The target is the Holliday junction resolvase RecU.

Target sequence: MNNRRTAASIRRSYTGARSRAEGAGFESIIDNACAYYRSIGLADIEKTPEPMRPIGSPDRAGRFLACYTKQAQPDYKGVLKGGRAINFEAKHTDSDRLTFDRVLTAQALRLSRTEALGGVAFVLCSFSGRAFYRVPWAVWKDMKRLFGRKYITQSDIEIYRVPFAAPGVLLFLEGVKEEQ

Starting nanobody, numbered sequentially along the chain: EVQLVESGGGLVQPGGSLRLSCAASGVTSSNNIMGWFRQAPGKGREFVATHSISGSSYRTNYADSVKGRFTISRDNAGNSVYLQMNSLRAEDTAVYYCLFRGLDPYDLSSHPEYWGQGTQVTVSS

Predicted complex (target, then binder):
């Protein structure tokens, strides 16, 4: 196993990021959970690297600054034990809501294709890095009809809450069936 | 398979009231959304109200056009949903459809929608 992060290390990282809850902290939590699931043979999930683009002009040596695109977070794709495909997006907020447009059109198309093929598709949500929810794609894409608004709150999605286990791993696959 | 039976539509004068009912059978999930949508002639189906049950709590949502005039509720067993429509207006004339969708947190495939056949509400002097 290449991932050296343990449950205790995950807790320390999580605690250290709590006062500045950012999307990068949430990605770390997900990466550690993915490593956990791989280590126990339940899922093999990888993230797509974030695209980068140059900022400004190259220097005289041809080097340049780069940034990740602000609107993209990595997609997570893989397989569950038993072969079922999985695809999800990660969205973090420090506010009381996540808006519909947080899932970009390209991301939505990929989630819908996974769902149409019988795979597992969802939006994994973080509210302030303290509460986490696995919202099925069928629910997220239809939130206006289901909740009357183009955003969701923690109250709307409470039944989708996913646990941290001791030792501090986010168990975002808890209860997920291996076959369709 | 969930089946939905709507009732309570009819003809009513402006300012009047109607109570719609939708009974669901074949329900296997206690966590679910039921609601009402309506479709006027030549228009798309529009949201009216929903009632969701999640564990021991519930949430209601209303379209702005009906807020304060319509009330959505459920029977004690949670298998029927009602729409009390007060202060009815001509623009409320439509076929009203009942919706059911399960909200099982462990089923991450599609959540099938079930729709009733609709009940006509006509508001006319």
């Amino acid at each position: 196993m290449n991932n050296r992060r343990t449950a205790a290390s995950i807790r320390r990282s999580y605690t250290g990021a709590r006062s500045r809850a950012e999307g990068a902290g949430f990605e770390s939590i997900i990466d550690n959970a993915c490593a956990y699931y791989r280590s126990i043979g339940l899922a093999d999930i990888e993230k797509t690297p974030e695209p980068m683009r140059p900022i400004g002009s190259p220097d005289r040596a041809g080097r340049f600054l780069a940034c990740y695109t602000k609107q993209a977070q990595p997609d997570y794709k893989g397989v569950l034990k038993g072969g079922r495909a999985i695809n999800f997006e990660a969205k973090h907020t420090d506010s009381d809501r996540l808006t519909f447009d947080r899932v970009l059109t390209a991301q939505a198309l990929r989630l819908s294709r996974t769902e149409a093929l019988g795979g597992v598709a969802f939006v994994l949500c973080s509210f302030s890095g303290r509460a986490f929810y696995r919202v099925p794609w069928a629910v997220w894409k239809d939130m206006k009809r289901l909740f009357g608004r183009k955003y969701i709150t923690q109250s709307d999605i409470e039944i989708y809450r996913v646990p941290f286990a001791a030792p501090g791993v986010l168990l975002f696959l808890e209860g997920v069936k291996e076959e369709q | 398979e969930v089946q939905l039976v709507e009732s309570g539509g009819g003809l009513v004068q402006p300012g009047g009231s109607l109570r719609l009912s939708c009974a669901a059978s074949g329900v296997t999930s206690s966590n679910n959304i039921m609601g009402w949508f309506r479709q006027a002639p030549g228009k798309g189906r529009e949201f009216v109200a929903t009632h969701s049950i999640s564990g021991s709590s519930y949430r209601t949502n209303y379209a702005d056009s009906v807020k304060g005039r319509f009330t959505i509720s459920r029977d004690n067993a949670g298998n029927s949903v009602y729409l009390q429509m007060n202060s009815l207006r001509a623009e409320d004339t439509a076929v009203y459809y009942c919706l059911f969708r399960g909200l099982d947190p462990y089923d991450l495939s599609s959540h099938p929608e079930y729709w009733g056949q609709g009940t006509q509400v006509t508001v006319s002097s």

All structures and effects described here come from computation, and none has been measured.

The first mutant, L108E+S109N, alters two neighbours in the nanobody's CDR3. The starting design cannot be placed reliably on the target, so neither residue has known partners. The mutant comes out behind in the prediction. Its placement is also uncertain, leaving no contacts to explain the result.

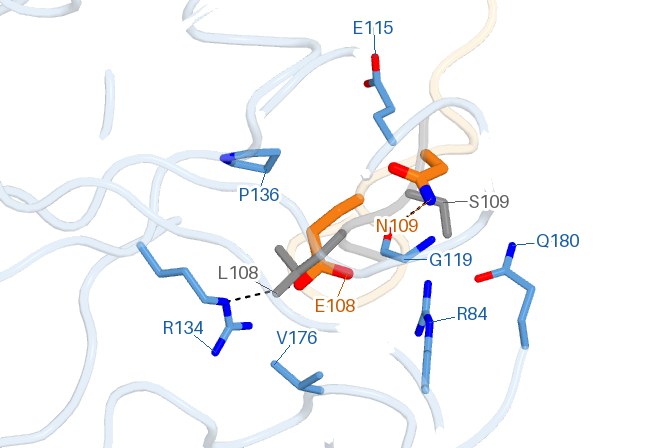
Close-up of L108E+S109N with target residues including Arg84, Arg134 and Pro136, showing old side chains in gray, new ones in orange and the target in blue. In every panel, a dashed line is a polar contact in that particular model; the text follows the consensus of the predictions, so the two can differ.

D104N removes a negative charge from CDR3, again where no partners can be assigned. The prediction is essentially unchanged. Asn104 only grazes the target's Tyr160, and the starting design remains the parent.

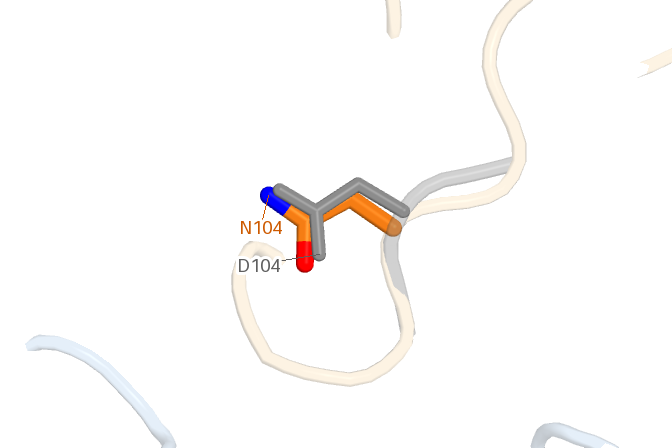
Close-up of D104N, with no target residue near enough to be drawn.

G55L+Y106R adds bulk to CDR2 and a positive charge to CDR3, at positions without established contacts. This mutant comes out about level with the parent. It has no dependable binding mode either and is not kept.

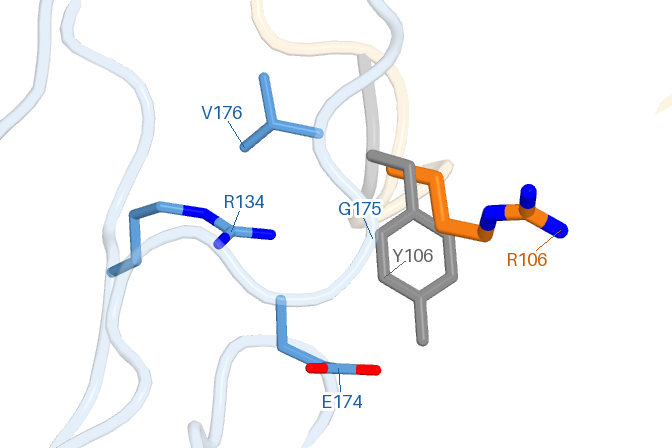
Close-up of Y106R with the target's Arg134, Glu174, Gly175 and Val176.

Y106W gives the same CDR3 position a larger aromatic ring. The mutation is predicted to destabilize the complex. With neither version securely docked, the cause is unclear.

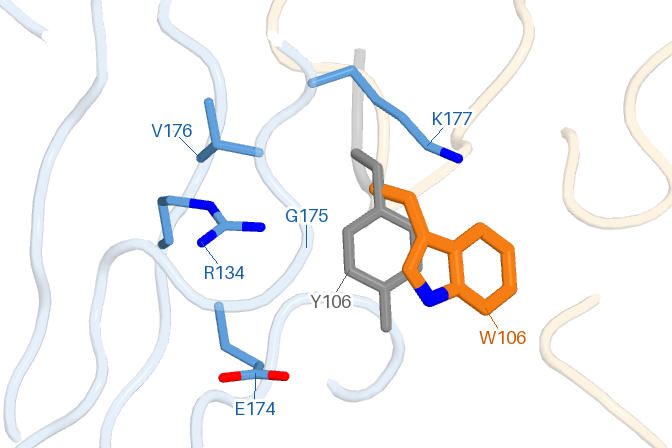
Close-up of Y106W with the target's Arg134 and Glu174 to Lys177.

In CDR1, I33M exchanges a branched side chain, whose partners are likewise undefined, for a longer, flexible one. It is predicted to stabilize the complex and becomes the parent. The nanobody now has a credible position, with Met33 resting against the target's helical residues Arg145 and Leu146. Methionine may adapt more readily to this surface in the present sequence.

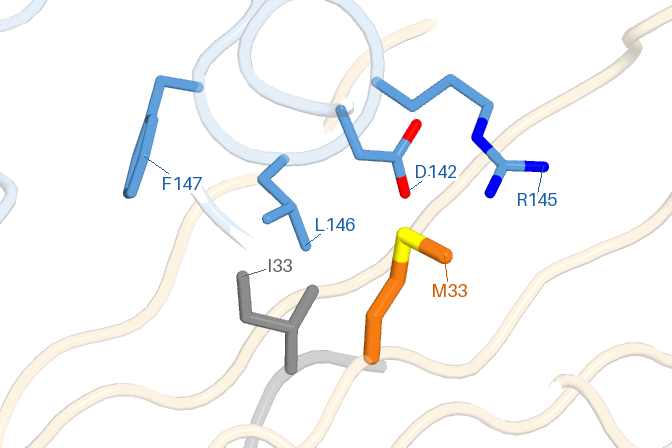
Close-up of I33M with the target's Asp142, Arg145, Leu146 and Phe147.

R59K+S109I changes CDR2 and CDR3 together. Arg59 lies against the target's Phe147 and forms a salt bridge with Asp156, though close to the like-charged Arg149, while Ser109 brushes the target's Arg84, Glu115 and Ala138. The mutant falls behind in the prediction. Lys59 meets only the target's Ser155, Ile109 contacts its Arg84, Gly119, Val120 and Gln180, and the binder's Ser110 leaves the target's Glu115. The lost salt bridge may matter, but the two mutations cannot be separated.

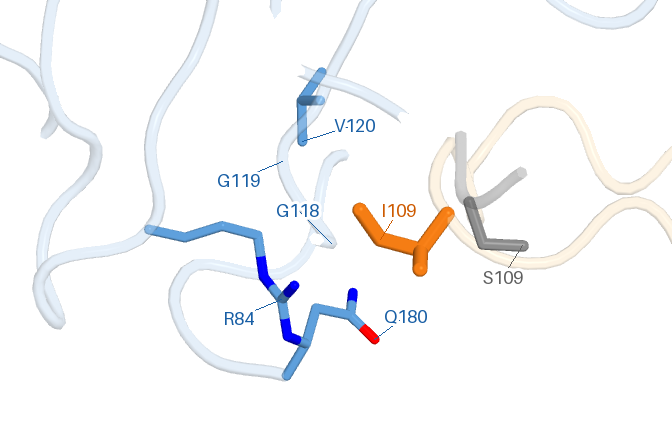
Close-up of S109I with the target's Arg84, Gly118, Gly119, Val120 and Gln180.

Y106E replaces a ring that, in this parent, lies against the target's loop residues Glu174 and Gly175. Strong destabilization is predicted. The nanobody loses its defined position, plausibly because glutamate cannot reproduce the ring's packing and brings a like charge toward Glu174.

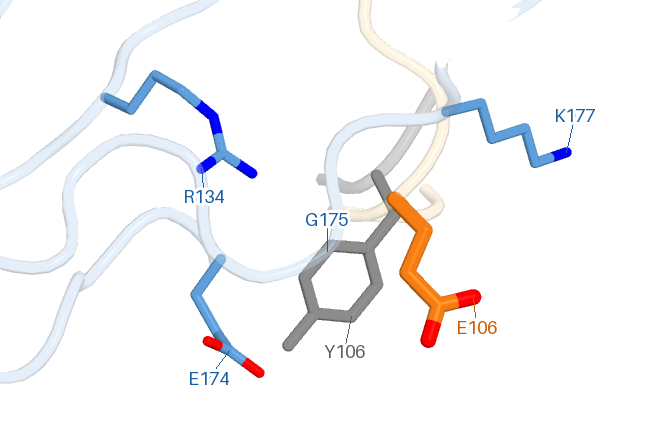
Close-up of Y106E with the target's Arg134, Glu174, Gly175 and Lys177.

R101Y concerns a CDR3 arginine that forms a salt bridge with the target's Asp142 but also sits near its positively charged Arg145. The mutant comes out far ahead in the prediction and is the new parent. Tyr101 rests on the target's Leu146. Elsewhere, the binder's Phe47 and Arg59 gain contact with the target's Gly148 and Ser155, and its Asn61 hydrogen-bonds to the target's Arg149. The binder's Pro105 gives up the target's Tyr160, and Leu108 gives up Val120 and Val176. Covering a leucine with a ring while relieving charge repulsion seems to be worth more than the salt bridge.

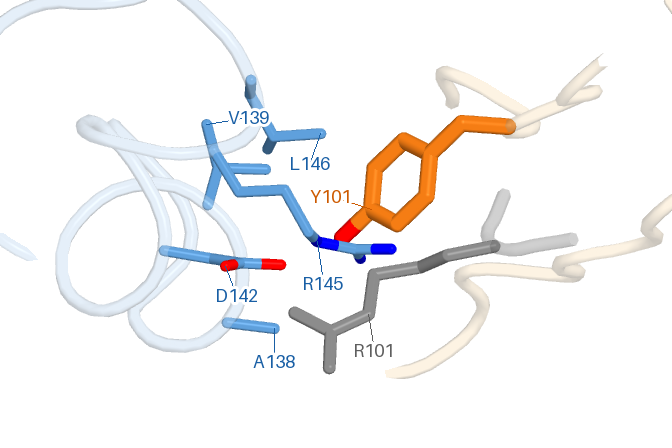
Close-up of R101Y with the target's Ala138, Val139, Asp142, Arg145 and Leu146.

D104N is next made in this background, where Asp104 has only marginal contact with the target's Tyr160. It is predicted to destabilize the complex severely. No reliable placement remains, an effect that so slight a contact does not explain.

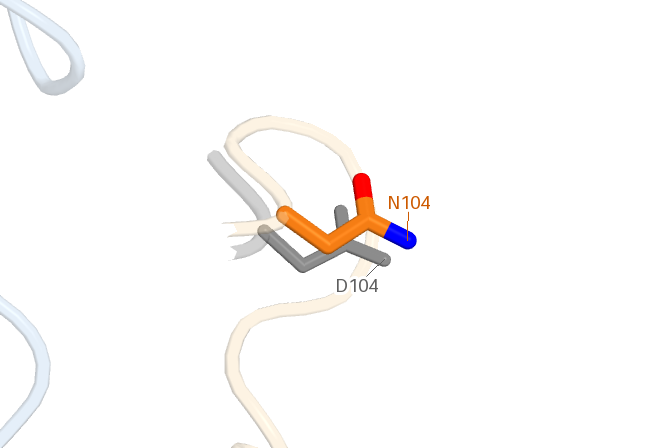
Close-up of D104N, with no target residue within drawing distance.

D104Y+E113Q neutralizes both that aspartate and CDR3's Glu113, which forms a salt bridge with the target's Arg145 while lying near its acidic Asp142. The pair comes out far behind in the prediction. The binding mode becomes uncertain. Losing the salt bridge could contribute, but changing position 104 alone has already had a similar effect.

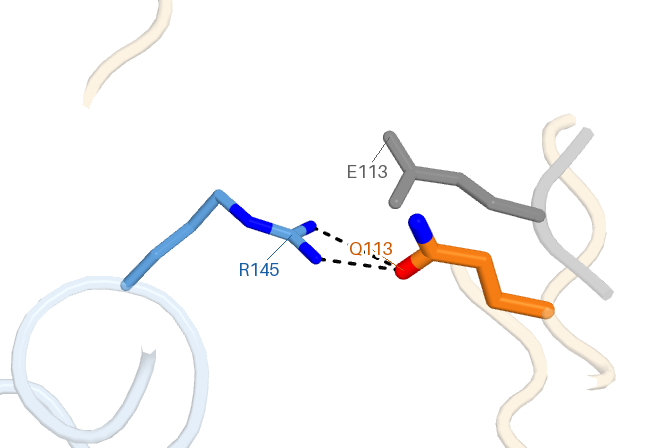
Close-up of E113Q with the target's Arg145.

Y101N puts a small amide in place of the ring that covers the target's Leu146. The predicted result is a much less stable complex. The mutant cannot be docked with confidence, which suggests that asparagine offers too little nonpolar surface here.

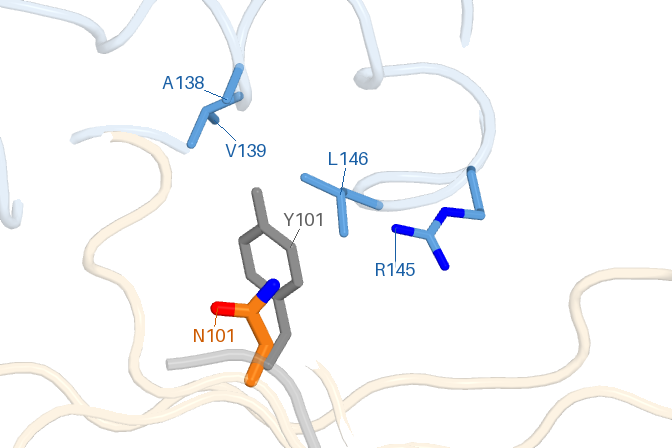
Close-up of Y101N, laid onto the parent's pose, with the target's Ala138, Val139, Arg145 and Leu146.

Y106S trims the side chain lying along the target's Glu174 and Gly175. This mutant trails far behind the parent in the prediction. Ser106 merely skims the target's Gly175 and Lys177, and the nanobody shifts. Its Ser54 gains packing and a backbone hydrogen bond at the target's Glu158, and its Tyr101 reaches the target's Val139. However, Met33 leaves the target's Leu146, and Pro105 loses both its hydrogen bond to the target's Arg134 and its contact with Ile159. The ring therefore seems to help hold the whole arrangement.

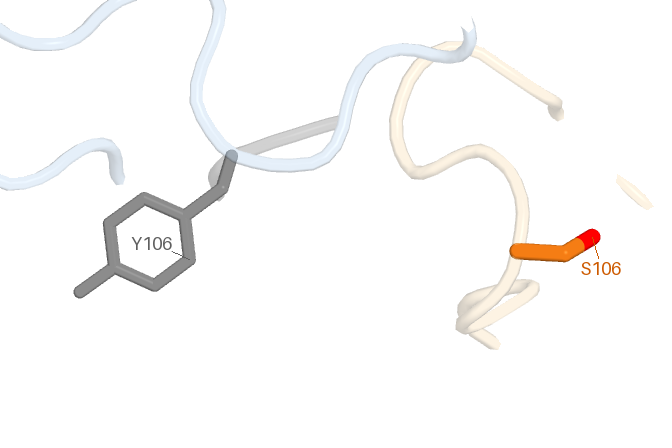
Close-up of Y106S, with the parent laid onto the new pose and no target residue near enough to be drawn.

S109G removes a side chain that just reaches the target's Arg84. The mutation is predicted to be strongly destabilizing. The docking becomes unreliable, and since the lost contact is so minor, added flexibility in CDR3 is one possible cause.

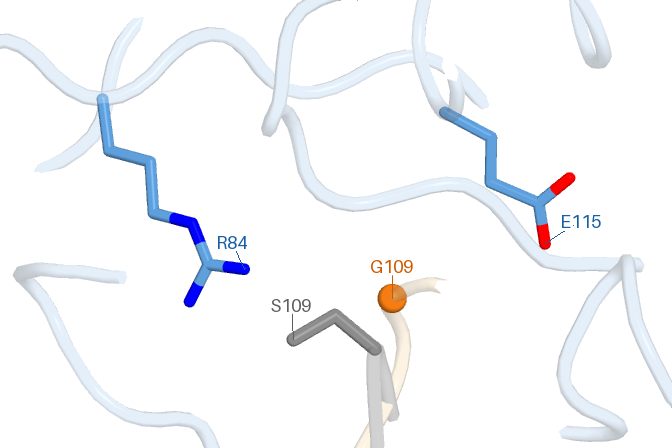
Close-up of S109G with the target's Arg84 and Glu115.

With Y101E, an acid replaces the ring on the target's Leu146. The prediction puts it far behind. Glu101 hardly reaches the leucine and makes no salt bridge with the target's Arg145. The binder's Leu108 gains the target's Val120, but its Asp107 and His111 lose the target's Lys177 and Pro136. Arginine, asparagine and glutamate all fare worse than tyrosine, pointing to packing rather than charge as the need at this position.

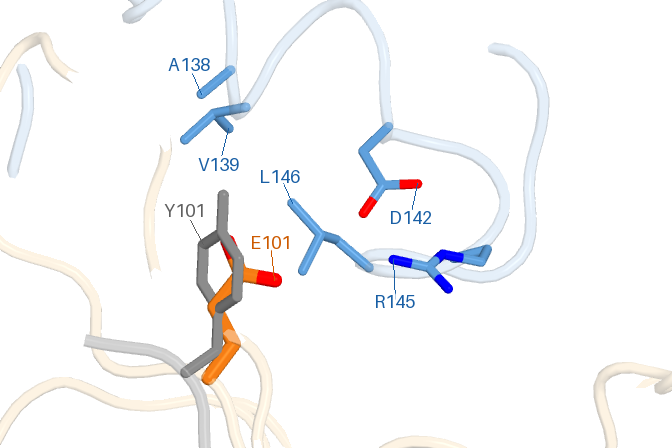
Close-up of Y101E with the target's Ala138, Val139, Asp142, Arg145 and Leu146.

R59N+L108Y alters Arg59, now against the target's Ser155, and Leu108, which sits among the target's strand residues Phe122, Arg134 and Pro136. The combination is predicted to destabilize the complex greatly. Both new residues keep the old partners: Asn59 adds a hydrogen bond to the target's Asp156, and Tyr108 adds one to its Arg134 while reaching Val120. The binder's Pro105 also regains the target's Tyr160, yet Asp107 and His111 again part from the target's Lys177 and Pro136. The larger ring may displace its CDR3 neighbours, although neither mutation is tested alone.

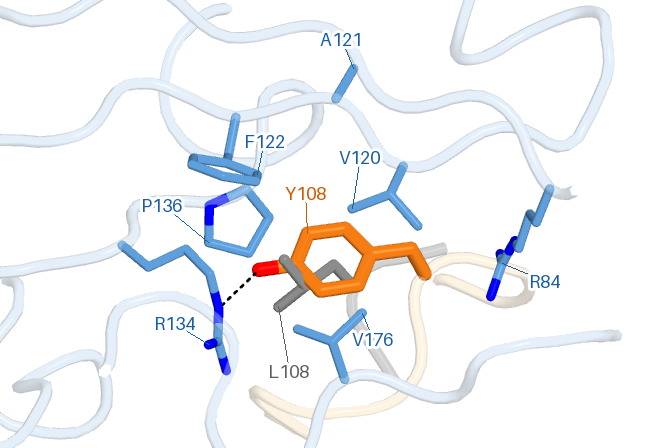
Close-up of L108Y with target residues including Val120, Phe122, Arg134 and Pro136.

Y106D places a short acid where tyrosine meets the target's Glu174 and Gly175. A large loss of stability is predicted. Asp106 retains Gly175 and forms a backbone-to-backbone hydrogen bond with the target's Lys177, while the binder's Phe37, Tyr101 and Leu108 pick up the target's Leu146, Val139 and Val120, respectively. These gains apparently cannot offset the missing ring and the separation of the binder's Asn61, Pro105 and Asp107 from the target's Arg149, Ile159 and Lys177.

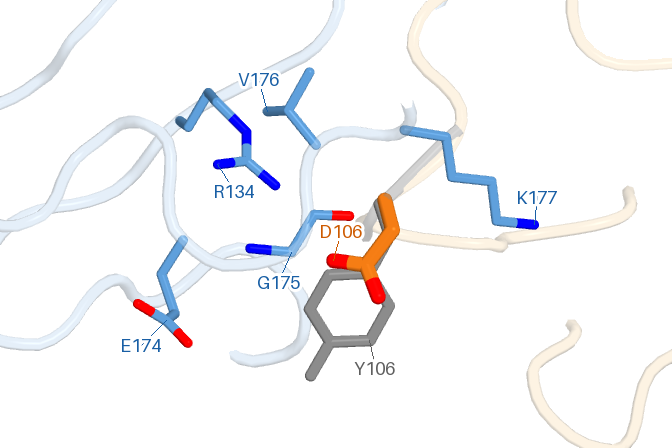
Close-up of Y106D with the target's Arg134 and Glu174 to Lys177.

Y106R presents the opposite charge to the same target loop, this time as a single mutation. It comes out far behind in the prediction. No trustworthy pose is found. Since neither charge works, nor serine, nor tryptophan in the starting background, the site probably suits the particular size and shape of tyrosine.

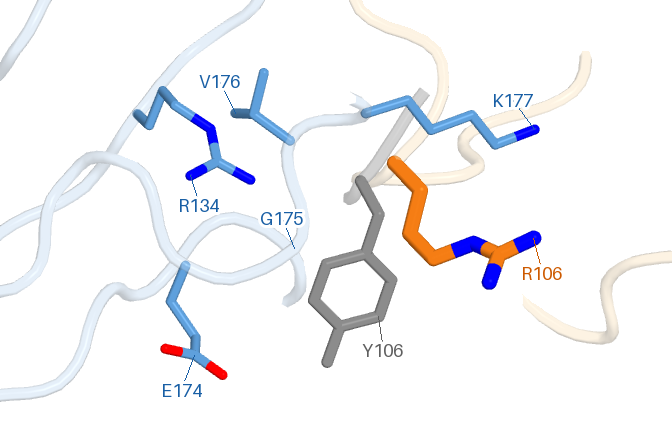
Close-up of Y106R with the target's Arg134 and Glu174 to Lys177.

M33I+D104N restores the original isoleucine in place of Met33, which contacts the target's Leu146, and neutralizes Asp104 at the fringe of the target's Tyr160. The pair is predicted to stabilize the complex greatly and is carried forward. Ile33 touches both Leu146 and Phe147 of the target, while Asn104 only brushes its Ile159 and Tyr160. CDR2 also engages more closely: Ser52 meets the target's Phe147, and Thr50 and Ser54 hydrogen-bond to the target's backbone at Leu146 and Glu158. Because D104N alone fares very poorly in the same parent, the identity of residue 33 matters when Asn104 is present, perhaps because the more compact isoleucine lets CDR2 approach. Whether Asn104 itself helps is unresolved, as M33I is not tested alone.

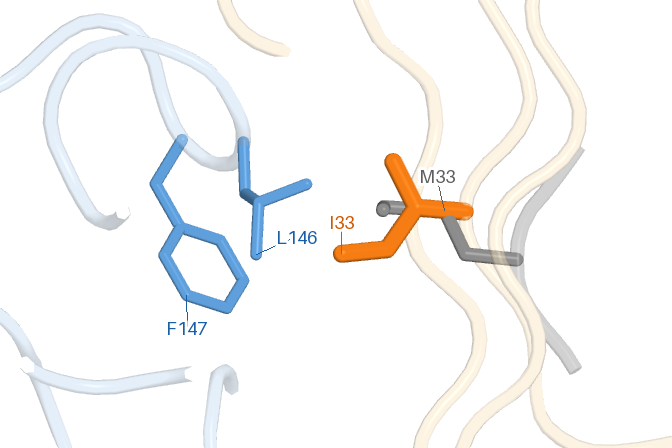
Close-up of M33I with the target's Leu146 and Phe147.

This mutant is the best design overall. It differs from the start only by R101Y+D104N, comes out far ahead of it in the prediction, and has a confidently modelled interface.

Final sequence: EVQLVESGGGLVQPGGSLRLSCAASGVTSSNNIMGWFRQAPGKGREFVATHSISGSSYRTNYADSVKGRFTISRDNAGNSVYLQMNSLRAEDTAVYYCLFYGLNPYDLSSHPEYWGQGTQVTVSS

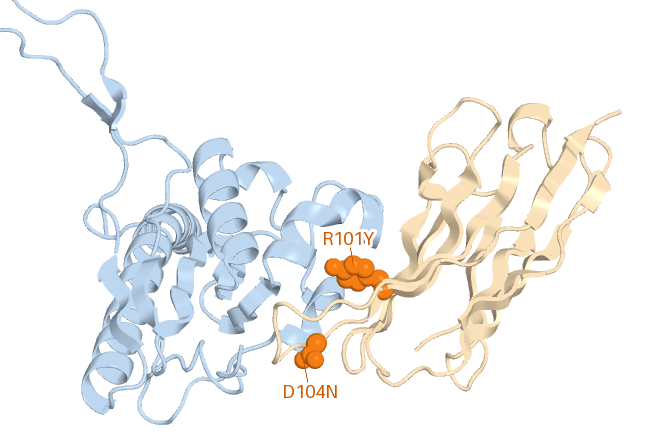
The whole final complex, with the target in pale blue, the binder in pale orange and the side chains that differ from the start as orange spheres.

The predictions favor a binder that covers the target's Leu146 and Phe147 with nonpolar surface, using tyrosine at position 101 and, alongside Asn104, isoleucine at 33. They also favor tyrosine at 106 against the target loop around Gly175. The modelled interface further rests on Leu108 against the target's Phe122, Arg134 and Pro136, on Pro105 against its Ile159 and Tyr160, and on small hydroxyl-bearing CDR2 residues that hydrogen-bond to its Leu146, Glu158 and Ile159. The binder's acidic Asp107 and Glu113 complement the target's Lys177 and Arg145, although most of these supporting positions are not probed individually.

The predictions disfavor charged or small polar residues at 101 and 106, glycine at 109, and mutations that gain local contacts while pulling the rest of CDR3 away. Positions 33 and 104 are best judged together, since the same mutation can fare very differently from one background to another.